Scientist: What is the target?

Colleague: It is an ArpU family transcriptional regulator from Listeriaceae, and the sequence may cover just one domain.

Scientist: This is the target sequence: MNKCKEAERLLFKYNTLLLSLPKRSMPRRTEDNQLKLTKRIAESTMYTEIRQITDAINKLNGDQREVLLAKYVSQKKRTNIEVYMSIGWSESHYYRLKKAALEGFLTAYYAEQTQAKPVMTH

And this is the starting design, a 70-residue minibinder: MTRREIREAALRALREAREEVRAAGNIPPDTRRWHIRKAIKRRVLARGYGPDAQKIIVVGNEALAALPPQ

In silico complex, binder last:
């Protein structure tokens, strides 16, 4: 299976989940485009899924995160051309960066899933 | 503008943008590149290169990206 396709599916799901939330519940963006979850999301039944994807996005470098947020996490659908023109990359650089970002996101996402869970001891 | 002139303008904008961000101080390392790219764009647009401005911005951004991380 293509890692990029799987990463895209997760990011589409993430955006769909975010768009289902009230505007006040939307994550805020820091200066470096990191996502900061609101208290209202932490109280949501969708919290774990939103947090896991958010954490993986935040582990990317700034250039990679910027590309994924501009392409996949927005209210308006943007073409790849609109994204790289807006950010200021050449087409070839943008596609290399996007591929690396999607693969890095998926790697970070599954690294969280494979962390050992504490064995309950009472 | 010729290819050489675009490159020279881009490297000038990059140099000036890096100095601006360095002089500002207290910019976290993870955000420094993003601030440099914003400064490149602002400086290029302010100089009025017309249709070549986009090419100059792209060349400057990619020259920055070719430097070692951090």

Where is the site?

Colleague: It spans three stretches of the target: E31 to N33, L60 to E66, and Y84 to H93. The binder faces them mainly with its second and third helices. All the structures and changes in binding here come from computation, not measurement.

Scientist: The first round tries T31E, in the binder loop before helix 2. What happens?

Colleague: The substitution is computed to be strongly unfavorable. Binder T31 rests against target D32, and glutamate puts a second negative charge next to that aspartate. Repulsion is the likely cause, and the starting design remains the running best.

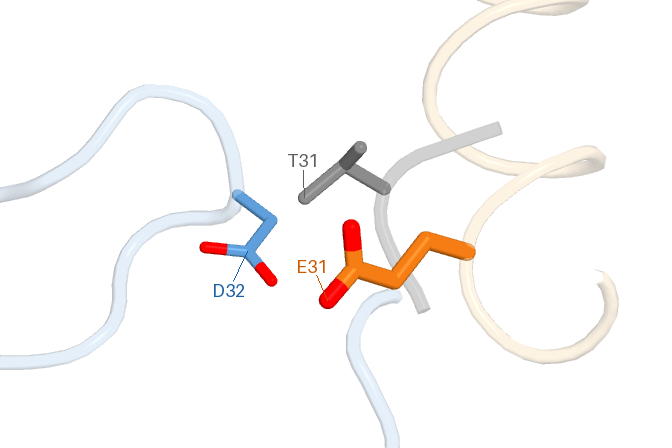
T31E near target D32, with the old side chain in gray, the new one in orange and target residues in blue. Here and below, any dashes link polar atoms that lie close in one sampled model; some don't hold up in repeat predictions, and the text doesn't count them.

Scientist: What about L45E, in helix 2?

Colleague: It comes out ahead in the prediction and becomes the running best. Neither leucine nor glutamate keeps a steady contact with the target, so the contacts don't explain the gain. Later rounds carry E45 forward.

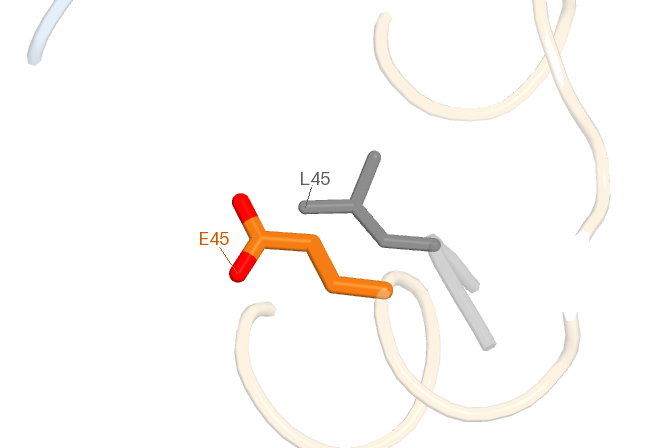
L45E, with no target residue close enough to be drawn.

Scientist: And A23R, in helix 1?

Colleague: Predicted binding is essentially unchanged. Neither the small alanine nor the long, charged arginine engages the target consistently. The running best keeps A23.

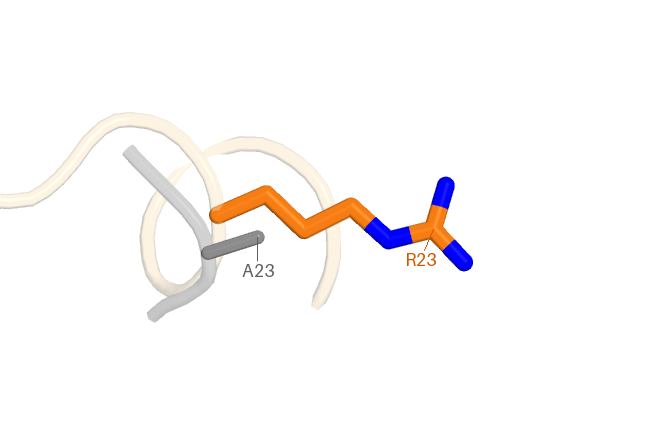
A23R, with no target residue near enough to show.

Scientist: How does A65R fare, in helix 3?

Colleague: It falls far behind in the prediction. Binder A65 lies against target W89. Arginine touches both W89 and H93, but brings its positive charge close to target R96. Binder E62 also loses its packing against W89 and its hydrogen bonds to S90. Repulsion and crowding may both contribute.

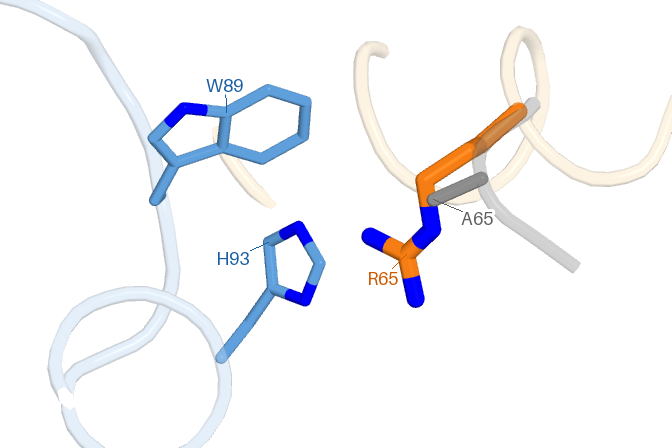
A65R beside target W89 and H93.

Scientist: What does E62D do, in the same helix?

Colleague: It comes out about level in the prediction, so E62 stays. The binder's glutamate nestles against target W89, S90 and H93, and hydrogen-bonds to the side chain and backbone of S90. Aspartate, a carbon shorter, only grazes these residues. Keeping the negative charge may be enough in this design.

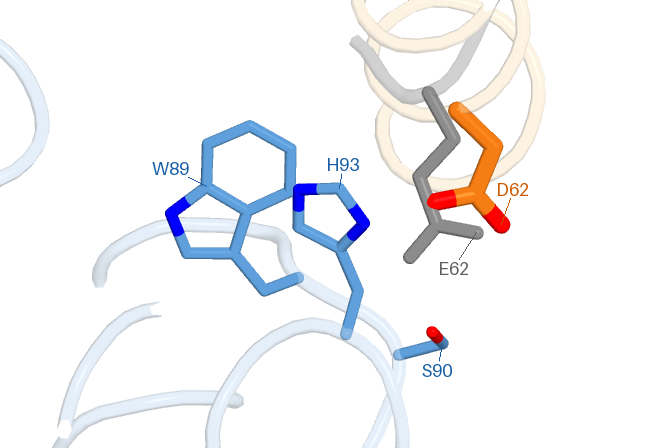
E62D with target W89, S90 and H93.

Scientist: Back in helix 2, what about H35R?

Colleague: The prediction shows no real change. Binder H35 hydrogen-bonds to target D32, while arginine forms salt bridges with both E31 and D32. That suits an acidic loop, but binder E62 stops packing against S90, and exposed salt bridges often add little because water competes for the charges. H35 is retained.

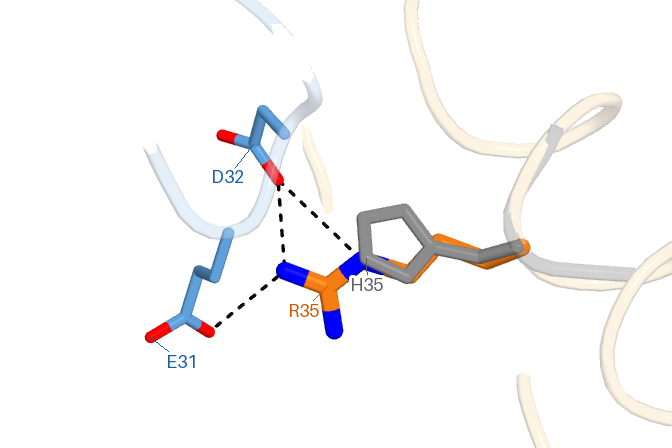
H35R next to target E31 and D32.

Scientist: And R37F, also in helix 2?

Colleague: Predicted binding is sharply reduced. Binder R37 forms salt bridges with target D63 and E66 while lying against W89. Phenylalanine could offer a surface to the tryptophan, but has no charge to pair with the acids, which probably matters. The variant has no reliable placement on the target, so its contacts can't be described.

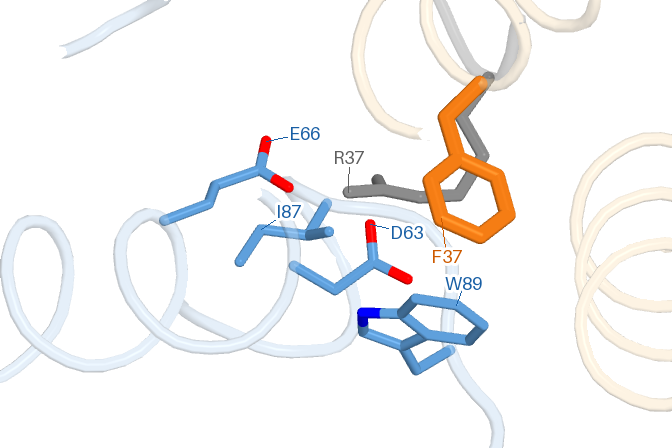
R37F laid onto the earlier design's pose, with target D63, E66, I87 and W89.

Scientist: What happens with E62Q?

Colleague: That is computed to be very unfavorable. Glutamine is about the size of glutamate but neutral. It keeps the contact with target H93, while the packing against W89 and S90 and the hydrogen bonds to S90 disappear. Matching the shape apparently isn't enough.

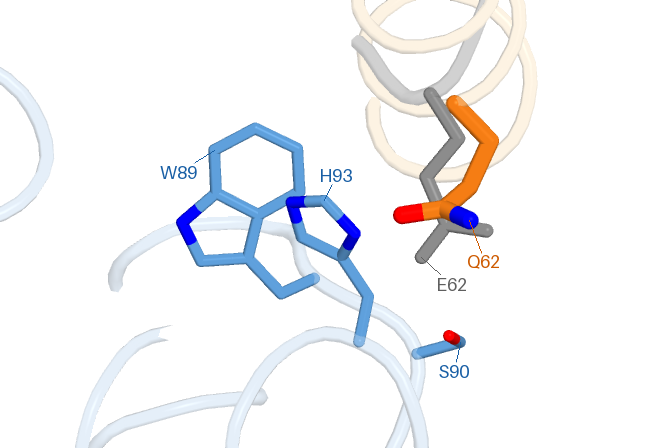
E62Q alongside target W89, S90 and H93.

Scientist: And E62K?

Colleague: Predicted binding is reduced. Lysine reverses the charge and makes no lasting contact with the target. It also can't accept hydrogen bonds from target S90 as glutamate can, which may be part of the cost.

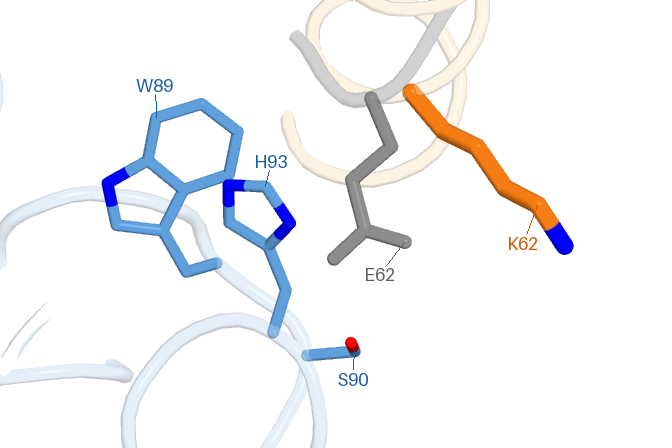
E62K shown with target W89, S90 and H93.

Scientist: How about E62R?

Colleague: It comes out far behind in the prediction. Glutamate's contacts around target S90 give way to a complex with no dependable pose. A bulky positive group seems poorly suited to this spot, and the running best is still the L45E design.

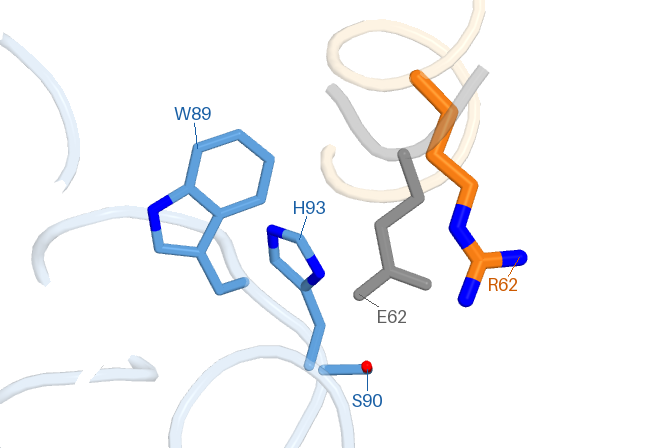
E62R and target residues W89, S90 and H93.

Scientist: What does K41M do, in helix 2?

Colleague: Predicted binding is greatly improved, and this becomes the running best, carrying both M41 and E45. Binder K41 only brushes target S86, whereas methionine settles against I87. Binder R37 also gains packing against D63 and a hydrogen bond to the backbone of I87, although E62 no longer packs against S90. A flexible, nonpolar side chain plausibly suits the isoleucine better than a charged one, and may help seat R37, one helical turn away.

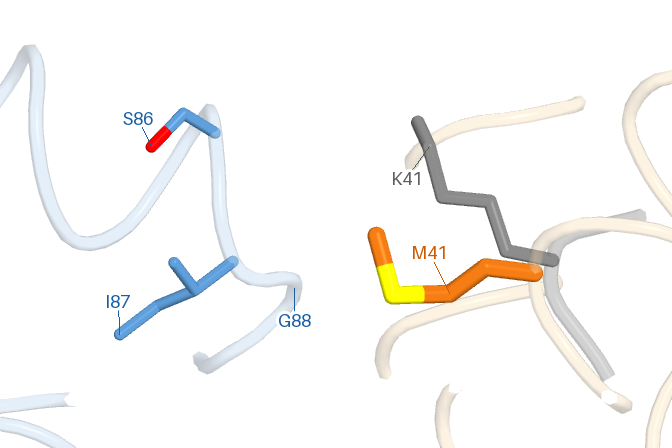
K41M near target S86, I87 and G88.

Scientist: From that design, what about M41R?

Colleague: The substitution is computed to be highly unfavorable. Arginine trades the packing against target I87 for a hydrogen bond to the backbone of S86. Binder W34 shifts from D32 to E31, T31 loses its hydrogen bond to D32, and R37 stops packing against D63. With both lysine and arginine trailing methionine, the position appears to favor nonpolar contact over positive charge.

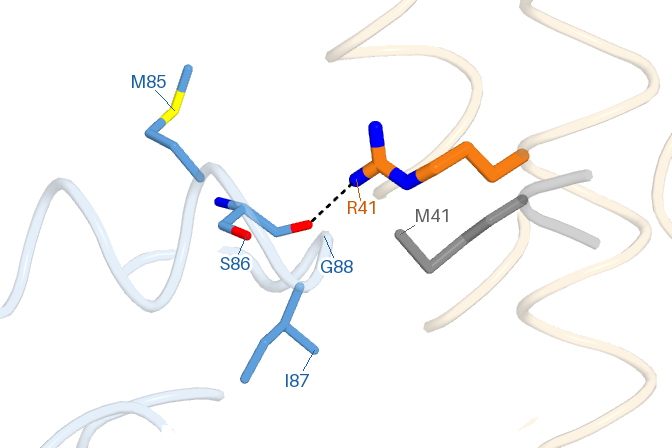
M41R with target M85, S86, I87 and G88.

Scientist: How does E62Q fare with M41 in place?

Colleague: It again lands far behind in the prediction. This time glutamine keeps glutamate's packing against target W89 and H93 and its hydrogen bonds to S90, though binder T31 loses its hydrogen bond to D32. The local contacts don't explain so large a drop, which suggests that the negative charge itself matters.

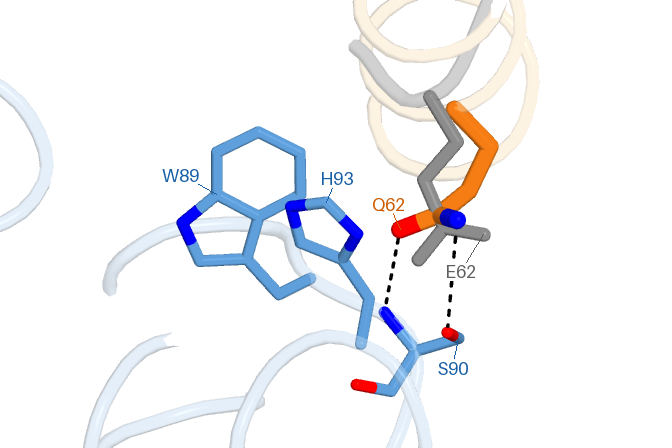
E62Q in the M41 design, with target W89, S90 and H93.

Scientist: And E62K on this running best?

Colleague: Predicted binding drops steeply. Where glutamate holds target W89, S90 and H93, the lysine variant gives no trustworthy pose at all. Methionine at binder position 41 evidently doesn't make up for the reversed charge.

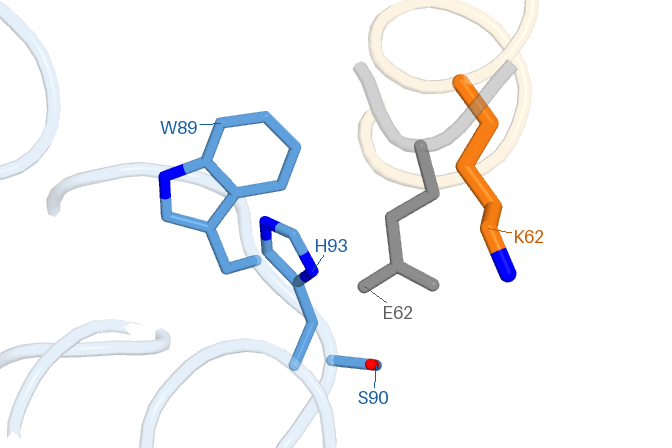
E62K in the M41 design, beside target W89, S90 and H93.

Scientist: What about R37S?

Colleague: It is computed to be strongly unfavorable. In the running best, binder R37 pairs with target D63 and E66, packs against D63 and W89, and hydrogen-bonds to the backbone of I87. Serine is short and neutral, and the model can't place this variant with confidence. Together with phenylalanine, it suggests that neither bulk nor polarity alone replaces arginine's reach and charge.

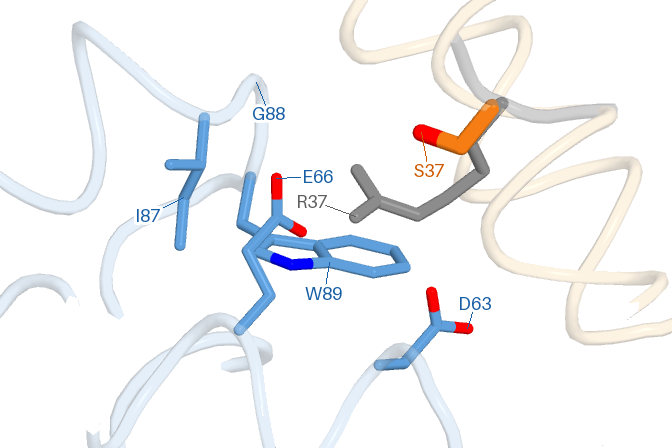
R37S laid onto the earlier design's pose, with target D63, E66, I87, G88 and W89.

Scientist: What happens with N61H, in helix 3?

Colleague: It comes out far behind in the prediction. Binder N61 hydrogen-bonds to the backbone of target G88 and rests on W89. Histidine keeps both contacts and adds packing against G88, and binder W34 picks up E31. But the binder's loop loses its grip: P28 stops packing against target D32, T31 loses its hydrogen bond to D32, and D30 loses its backbone hydrogen bond with target G62. The larger ring may shift the binder enough to loosen that distant edge.

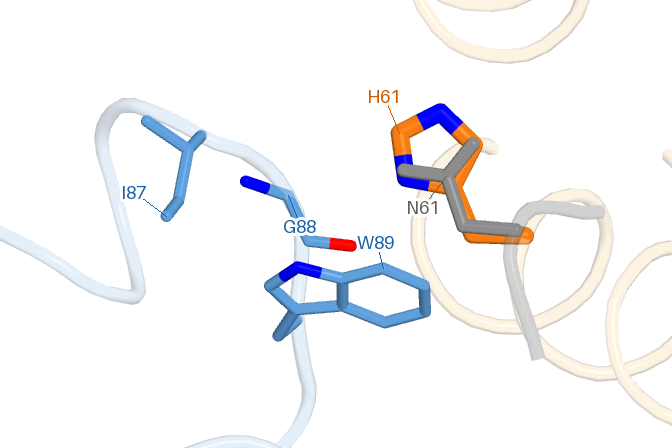
N61H near target I87, G88 and W89.

Scientist: And E62D, with M41 present?

Colleague: Predicted binding is reduced, so E62 stays. Aspartate again barely reaches target W89, S90 and H93, giving up the hydrogen bonds to S90, and binder V58 now loses its contact with G88. The same substitution was about neutral before K41M, so tolerance of the shorter acid seems to depend on the rest of the interface.

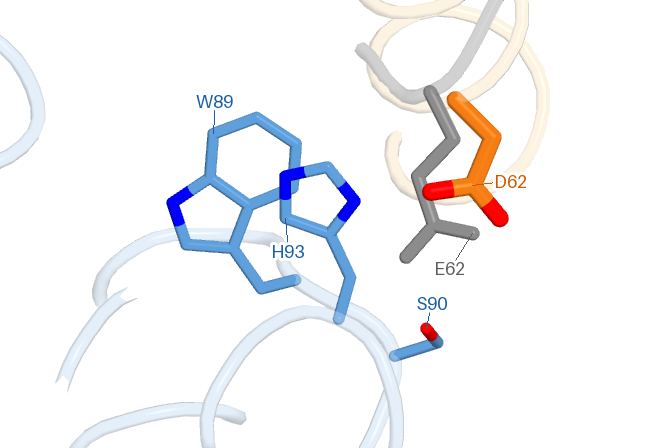
E62D in the M41 design, next to target W89, S90 and H93.

Scientist: Which design is best overall?

Colleague: The one with L45E and K41M. Its predicted binding is greatly improved over the start, and its interface is modelled with confidence.

Its sequence is: MTRREIREAALRALREAREEVRAAGNIPPDTRRWHIRKAIMRRVEARGYGPDAQKIIVVGNEALAALPPQ

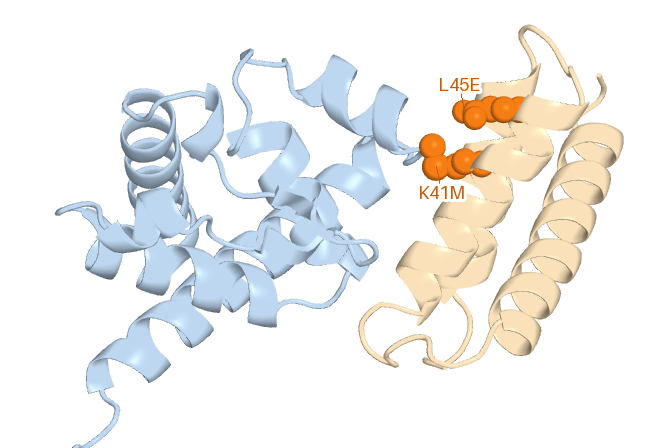
The whole final complex, with the target in pale blue, the binder in pale orange and the side chains that differ from the start as orange spheres.

Scientist: So what does this target want from a binder?

Colleague: The predictions favor arginine at binder position 37, reaching target D63, E66 and W89, and nonpolar methionine at 41, against I87. On helix 3, they favor glutamate at 62, with the charge and length to engage the region around target S90. They also prefer compact side chains beside W89: asparagine over histidine at 61, and alanine over arginine at 65. Threonine at 31 suits target D32, and glutamate at 45 helps for reasons the contacts don't reveal.

Other binder residues support the modelled interface but were not varied. P28 and D30 hold the loop to the target, W34 lies across target D32, N33, G62 and E66, K38 pairs with E66, Q54 meets M85, and V58 covers G88 to S90.

The predictions argue against an acid at binder position 31, a positive charge at 41, 62 or 65, and giving up the charge of R37 or E62. Extra contacts alone are no guarantee: at 35 they bring no computed gain, and at 61 and 65 they come with losses elsewhere.